The binder covers a patch of strands and loops on an outer membrane protein beta-barrel domain-containing protein from Hymenobacter, a surface that mixes acidic, aromatic and aliphatic side chains. The binder is a nanobody, numbered sequentially rather than by an antibody scheme. Nothing here is measured in a lab: both the structures and the outcomes are computed predictions.

Target: MARFYLLLLAASLGLAGTARAQTSNFSMYLGAGTVPVRASYAELLEQPTATQARGEYALTTVRSRAVLTTLGLAYDAPLWKISADQAVGLSLNVAGGLLGAPQEIYGFNGSAVLDFPEYVTWRYGCKATRESDRAWGVGVGAGYRYALYSLPFRSPSVLLEGARTFGRSNLYLRLTADLLPSRLYADYSSEGPVEAVSIRQQLTAVMGLSF

Starting nanobody: QVQLQESGGGLVQAGGSLRLSCAASGSTYSISAMGWYRQAPGKEREFVAGISRNGSTKYADSVKGRFTISRDNAKNTVYLQMNSLKPEDTAVYYCAVRRRYFNLGDPYTSTVENYWGQGTQVTVSS

Modelled complex:
Amino acid sequence: MARFYLLLLAASLGLAGTARAQTSNFSMYLGAGTVPVRASYAELLEQPTATQARGEYALTTVRSRAVLTTLGLAYDAPLWKISADQAVGLSLNVAGGLLGAPQEIYGFNGSAVLDFPEYVTWRYGCKATRESDRAWGVGVGAGYRYALYSLPFRSPSVLLEGARTFGRSNLYLRLTADLLPSRLYADYSSEGPVEAVSIRQQLTAVMGLSF
Amino acid sequence: QVQLQESGGGLVQAGGSLRLSCAASGSTYSISAMGWYRQAPGKEREFVAGISRNGSTKYADSVKGRFTISRDNAKNTVYLQMNSLKPEDTAVYYCAVRRRYFNLGDPYTSTVENYWGQGTQVTVSS
Repeated sequence: MARFYLLLLAASLGLAGTARAQTSNFSMYLGAGTVPVRASYAELLEQPTATQARGEYALTTVRSRAVLTTLGLAYDAPLWKISADQAVGLSLNVAGGLLGAPQEIYGFNGSAVLDFPEYVTWRYGCKATRESDRAWGVGVGAGYRYALYSLPFRSPSVLLEGARTFGRSNLYLRLTADLLPSRLYADYSSEGPVEAVSIRQQLTAVMGLSF
Repeated sequence: QVQLQESGGGLVQAGGSLRLSCAASGSTYSISAMGWYRQAPGKEREFVAGISRNGSTKYADSVKGRFTISRDNAKNTVYLQMNSLKPEDTAVYYCAVRRRYFNLGDPYTSTVENYWGQGTQVTVSS
């Protein structure tokens, strides 16, 4: 655990150092997304008595929605330049975020997360290569997103991105969708079995600025 | 902490009706089961009715068909409609509210907290 974390940190610092030498591949972003959460559990409606050894339970499902806000760093690099205006590339991202946890399920209303959205991308236009003279760009991508801390989740993910030149930078808007739910755990309590908690498919929006 | 406000008790003639209400306020997140218990003088507190978050209900045999429990989750309020009241129904009625939530980082536990109202007197005259 600690060795993996240190290696991940070292890789991130190495990418940051490389990005400083090639500032056009580096961006900062703000993000917000919805995190649908579902919990299913048994509720005890009457306390057991000496004449009734087991209480009767009712299965309850609660659906709620949390909001994740993020501040992130992205490294976007072409891997295969098809032309000045078109490339297949890689988007490596790391973000810190605050999750407004749904109190209907959890006993708190905020938590920290560390988010790692990673994509293979196809881009056309201003963000595809540094040589592009287009004012606008679009992109699509597919990859994998995972998060650590309070509500760990992981999913294949897709993105859609629009970009526009802004001075010497690219301003971009990115929409992402996680394709699969992430199941967290089943829990047990003294009041009867706790069945499951899952994170459903997330939708996020990201706004960023690159050079 | 959850604060409970009960209302609707009083004196009624046999065969009459009363509607009890209990509103939960304060830190009302993760309220799960809600219910009613009663305690007659010289007797132990007994279950009357319970209702889950999703609306599933359970009643004591002595009140089935006469009492109806319901809840309004937006107001965190539980109701007990008591019809065809008998002198045997005379008791202090207590609201009971349960809060249940999961502990992040500890997938094998949840926290359960039980809250009780101060009670409201129901007296059924013959």

Each round mutates the incumbent, the best design so far, and is judged against it.

## Round 1

What does L104F do in CDR3? Predicted affinity is about unchanged, so the starting design stays. Leu104 rests on the target's Tyr106, and the larger ring adds target residues Leu99, Ala101, Ser111 and Leu151. The broader contact brings no evident benefit.

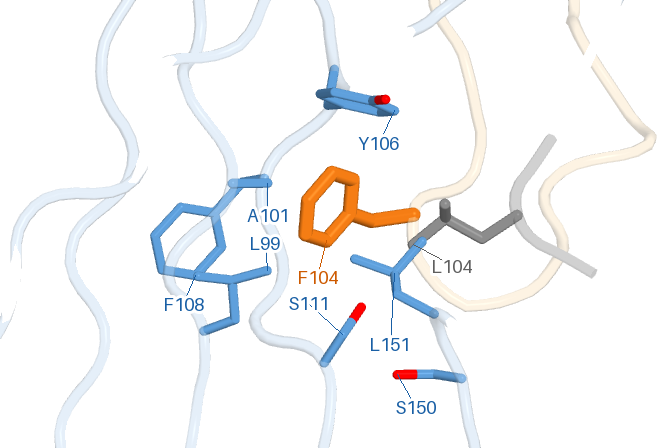
L104F near target Ala101, Tyr106 and Leu151, with the old side chain gray, the new one orange and target residues blue. Here and below, any dashes link polar atoms that lie close in one sampled model; the text counts only contacts that most of the models share.

## Round 2

How does G50R fare in CDR2? It is disfavored by the calculation. Gly50 grazes the target's Leu45, and with arginine the model cannot place the binder reliably. A long, charged side chain may not fit there.

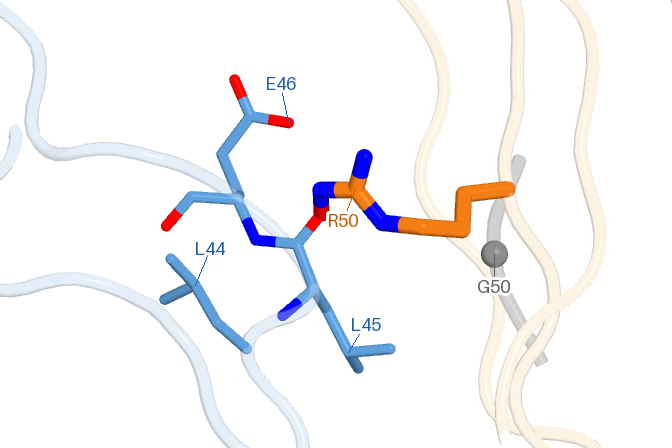
G50R beside target Leu44, Leu45 and Glu46.

## Round 3

What follows from I51V+Y101H+S110N? Predicted affinity falls, and the binding mode becomes uncertain. In the incumbent, Ile51 skims the target's Leu45, Tyr101 lies against its Tyr106 and Gly107, and the backbone of Ser110 hydrogen-bonds to its Asp187. No single mutation can be blamed.

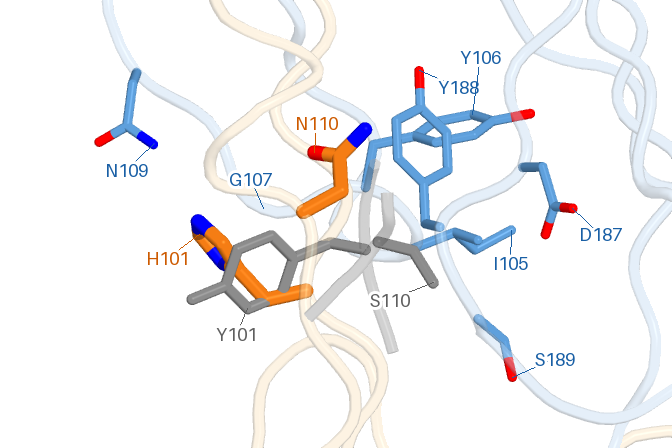
Y101H and S110N with target Tyr106, Gly107 and Asp187.

## Round 4

And G50P+R100Y+F102V? This variant is predicted to bind far more weakly, with no dependable structure. The incumbent's Arg100 and Phe102 both meet the target's Tyr41, and Phe102 also reaches target Tyr106 and Val197. Valine may leave that hydrophobic site underfilled, though proline at 50 or tyrosine at 100 could also be responsible.

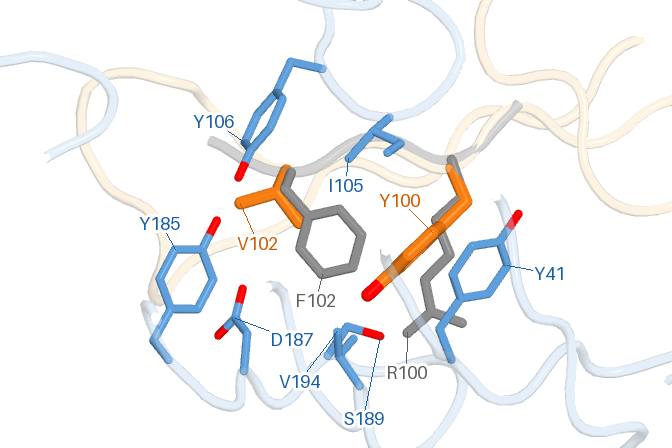
F102V and R100Y laid onto the earlier pose, near target Tyr41 and Tyr106.

## Round 5

How does R100V+S110Q+V112D change matters in CDR3? It is superior by the score and becomes the incumbent. The binder shifts: Val100 and Asp112 meet the target's Pro193, replacing contacts with its Tyr41, Ala42 and Glu191. Gln110 lies along target Gly192 and Val194, hydrogen-bonding to the latter's backbone, where Ser110 bonded to target Asp187. A closer fit to this stretch may outweigh the loss of binder Lys58's salt bridges to target Glu46 and Glu56.

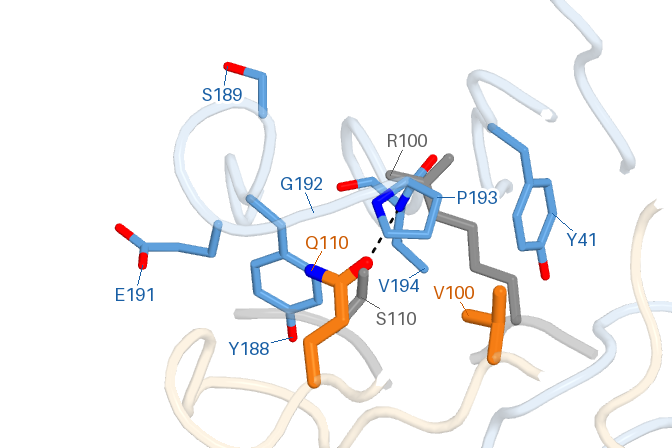
R100V and S110Q with target Gly192, Pro193 and Val194.

## Round 6

What about G50R+T57D+Y101F? Predicted affinity drops steeply, and no trustworthy pose emerges. The binder's Gly50 and Thr57 only brush target Leu45, as its Tyr101 does target Gly107. G50R is a suspect, having been disfavored alone.

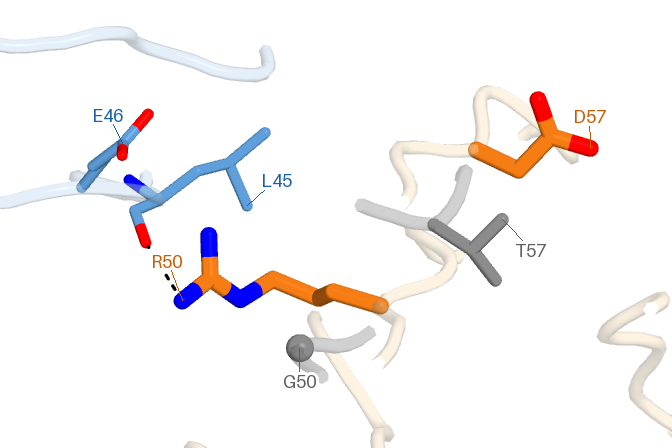
G50R and T57D near target Leu45 and Glu46.

## Round 7

Does N114R matter in CDR3? The calculation is essentially indifferent, and the incumbent stays. Asparagine and arginine both hydrogen-bond to the target's Gln47, suggesting that either polar side chain will serve.

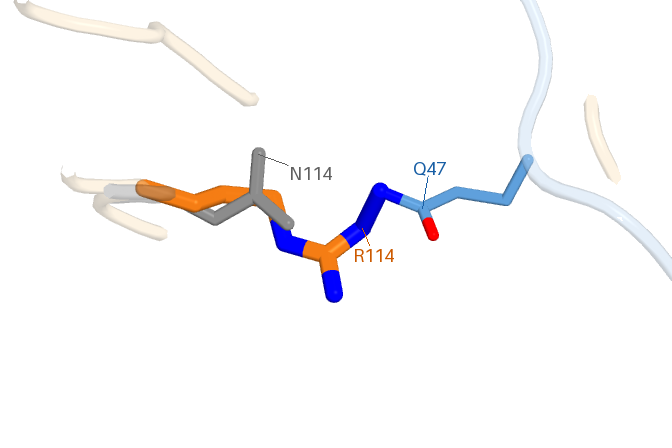
N114R beside target Gln47.

## Round 8

What comes of N54D+P107G+Q110Y? It is far inferior by the score, and its placement is unreliable. The incumbent's Asn54 grazes target Thr60, its Pro107 rests on target Tyr188, and its Gln110 bonds to the backbone of target Val194. Glycine could loosen CDR3 and tyrosine could forfeit that bond, but the effects cannot be separated.

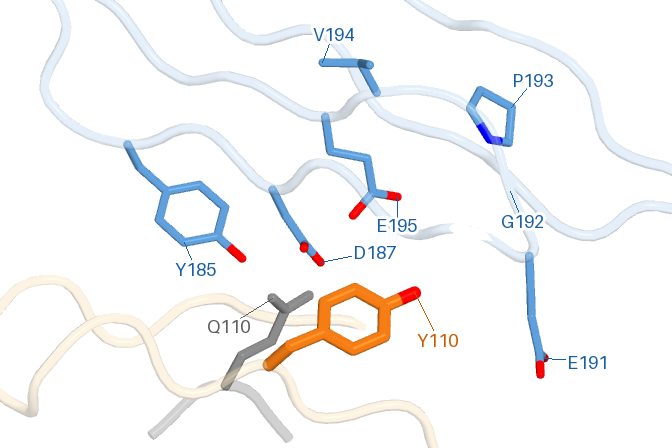
Q110Y near target Gly192, Pro193 and Val194.

## Round 9

How does S32W+Y101S+L104V compare? It is expected to reduce affinity greatly, and yields no credible pose. The binder's small Ser32 sits against target Glu43 and Tyr106, while its Tyr101 makes little contact. Its Leu104 now nestles among target Phe108, Tyr149, Val197 and Ile199. Tryptophan may crowd the first site, and valine may underfill the last.

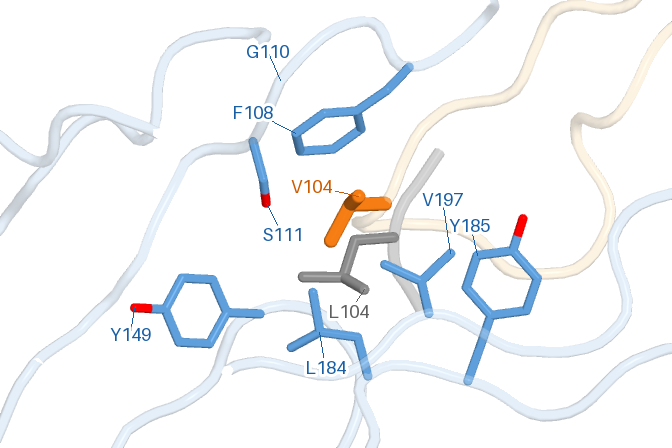
L104V among target Phe108, Tyr149 and Val197.

## Round 10

And S30I+S32W+L104K? The calculation strongly disfavors it and again cannot settle the binder's position. The incumbent's Ser30 just reaches target Tyr106 and Gly107. Lysine at 104 would bring charge into hydrophobic surroundings, but S32W, shared with round 9, could explain both losses.

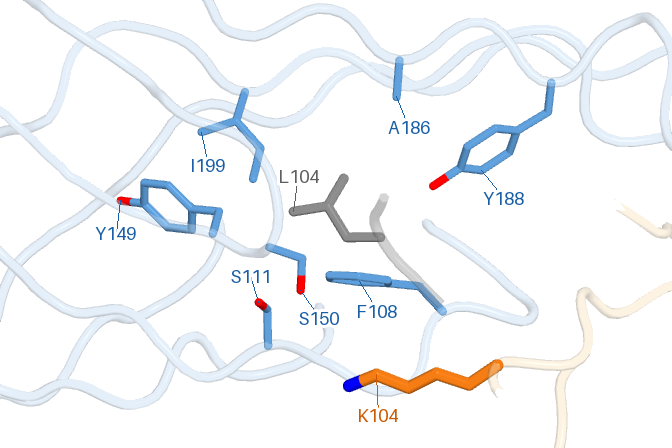
L104K laid onto the earlier pose, near target Phe108, Tyr149 and Ile199.

## Round 11

What does D106F do in CDR3? Predicted affinity rises, and the mutation is carried forward. Aspartate hardly reaches the target's Tyr188, whereas phenylalanine settles against its Leu148, Tyr149 and Ser150. A nonpolar ring plausibly suits this largely hydrophobic patch better than a carboxylate. The binder's Phe102 also gains a backbone hydrogen bond with target Asn109.

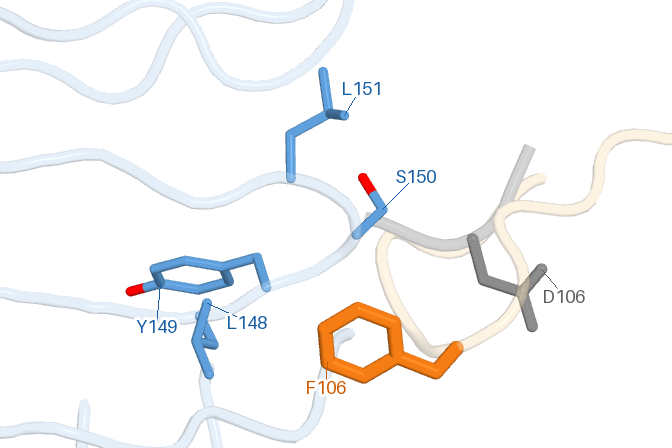
D106F with target Leu148, Tyr149 and Ser150, the old binder laid onto the new pose.

## Round 12

Where does R53Y+F106W+Q110Y lead? Predicted affinity falls sharply. The binder's Tyr53 preserves arginine's contacts with target Glu43 and Tyr106, but Trp106 keeps only target Leu148 of phenylalanine's three partners. Tyr110 still touches target Val194 but loses the hydrogen bond to its backbone. The two CDR3 changes look the likelier causes.

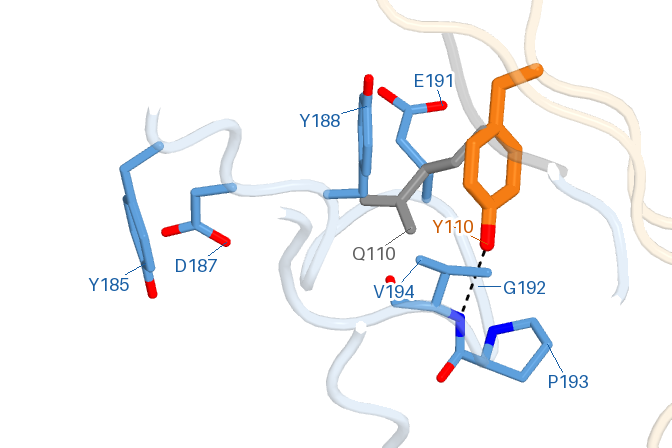
Q110Y with target Tyr188, Gly192 and Val194.

## Round 13

What is the effect of S30G+N54L+Y101R? It is predicted to bind more tightly and takes over as incumbent. Arg101 hydrogen-bonds to the target's Asn109, where tyrosine leaned on target Gly107. Gly30 remains peripheral, and Leu54 meets target Thr60 as asparagine did. The binder's Tyr29 trades its bond with target Asn109 for bonds to the backbone of target Gly107 and Phe108. This rearranged network may explain the gain, which belongs to the trio together.

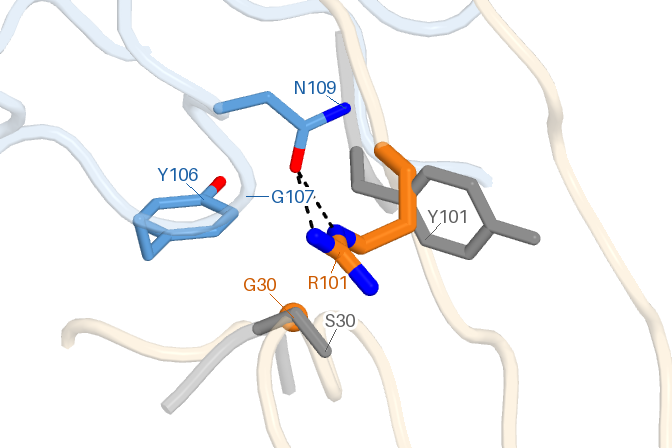
Y101R and S30G with target Tyr106, Gly107 and Asn109.

## Round 14

How does K58H+R98Y+G105H fare? It is far inferior by the score. His58 keeps lysine's contacts and adds a hydrogen bond to target Glu46, Tyr98 meets target Leu44 as arginine did, and His105, like glycine, scarcely engages the target. These contacts do not explain the drop, but the binder's Tyr29, Arg101 and Gln110 each lose a hydrogen bond, hinting at a wider disturbance.

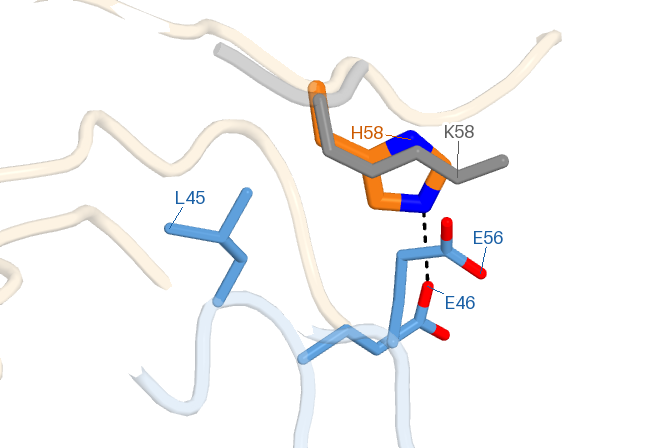
K58H with target Leu45, Glu46 and Glu56.

## Round 15

What happens with F106H? The variant is predicted to bind much more weakly. Histidine leaves the target's Leu148, Tyr149 and Ser150 and only grazes its Tyr185. The binder shifts, losing hydrogen bonds to target Glu43 and Asn109. Together with round 11, this suggests that the site needs hydrophobicity, which a polar ring supplies poorly.

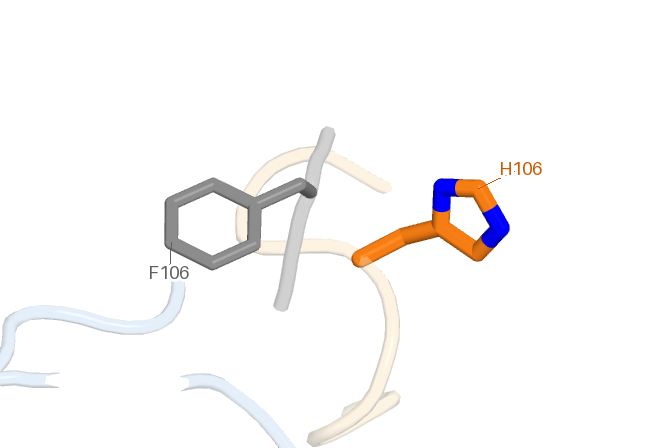
F106H, with the old binder laid onto the new pose.

## Round 16

Does Y108N make a difference in CDR3? Predicted affinity holds about level, so tyrosine stays. Both side chains touch the target's Ser150, and asparagine exchanges target Tyr185 for Tyr188. The ring appears dispensable here.

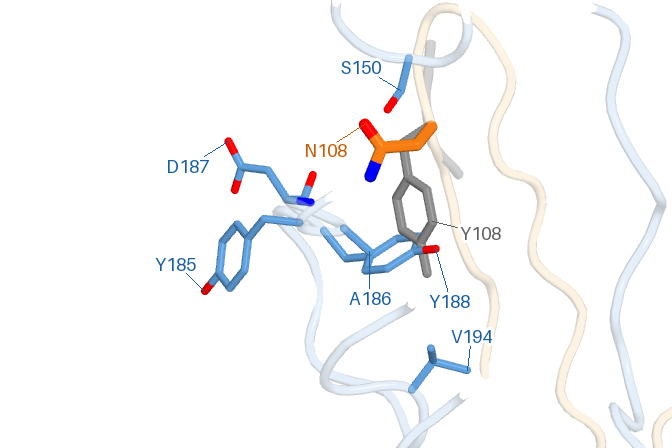
Y108N with target Ser150, Tyr185 and Tyr188.

## Round 17

What does D112V do? Restoring the original valine is expected to reduce affinity. This isolates one part of round 5 and supports aspartate in the present design. Both residues touch the target's Pro193, so their contacts leave the preference unexplained.

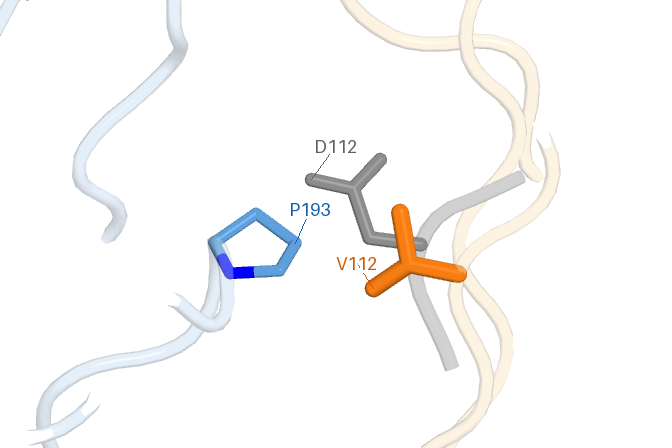
D112V beside target Pro193.

## Round 18

How does L54D+F106G+Q110S compare? It is heavily disfavored by the calculation, with no reliable pose. Aspartate replaces the leucine against target Thr60, glycine removes the ring against target Leu148 and Tyr149, and serine may be too short to bond to the backbone of target Val194. Losing the ring is a plausible cause, given round 15, but is not isolated.

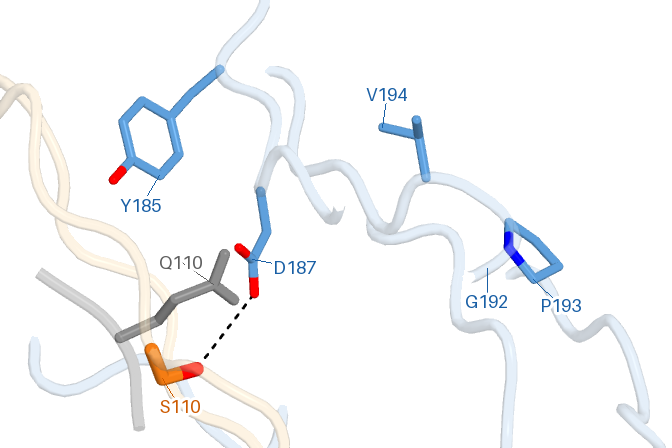
Q110S near target Gly192, Pro193 and Val194.

## What this target wants

The best design is that of round 13, carrying S30G+N54L+R100V+Y101R+D106F+S110Q+V112D. It is predicted to bind far more tightly than the start, with a confidently modelled interface.

Final nanobody: QVQLQESGGGLVQAGGSLRLSCAASGSTYGISAMGWYRQAPGKEREFVAGISRLGSTKYADSVKGRFTISRDNAKNTVYLQMNSLKPEDTAVYYCAVRRVRFNLGFPYTQTDENYWGQGTQVTVSS

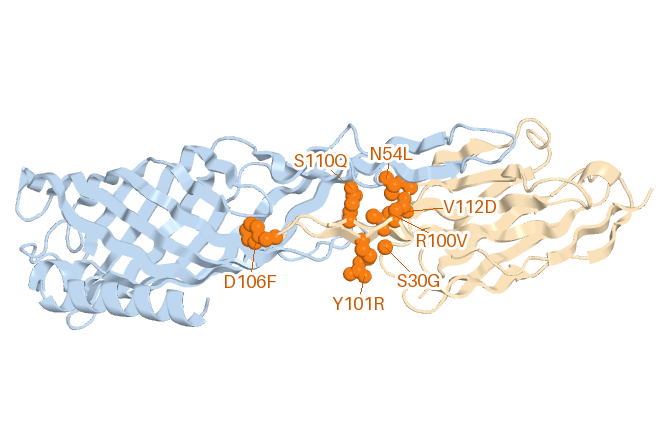
The final complex, with the target pale blue, the binder pale orange and side chains that differ from the start as orange spheres.

The predictions favor a hydrophobic center in CDR3. The best-supported choice is the binder's Phe106, against target Leu148, Tyr149 and Ser150. Nearby, its Phe102 and Leu104 engage target Phe108 and Val197 and make backbone hydrogen bonds, though the need for those exact side chains is less certain.

Around this center, the favored design uses polar side chains: Arg101 bonds to target Asn109, Gln110 to the backbone of target Val194, and Tyr29 to the backbone of target Gly107 and Phe108. Its Val100 and Asp112 meet target Pro193. Binder Ala33 and Arg53 hold target Glu43 through their backbones, while Phe47 and Lys58 cover target Leu45. Binder positions 108 and 114 each tolerate the polar alternative tried.

The calculations argue against arginine at binder position 50, histidine or aspartate at 106, and valine at 112. Tryptophan at 32, valine at 102, valine or lysine at 104, and tyrosine at 110 also warrant caution, although they are disfavored only in combination with other mutations.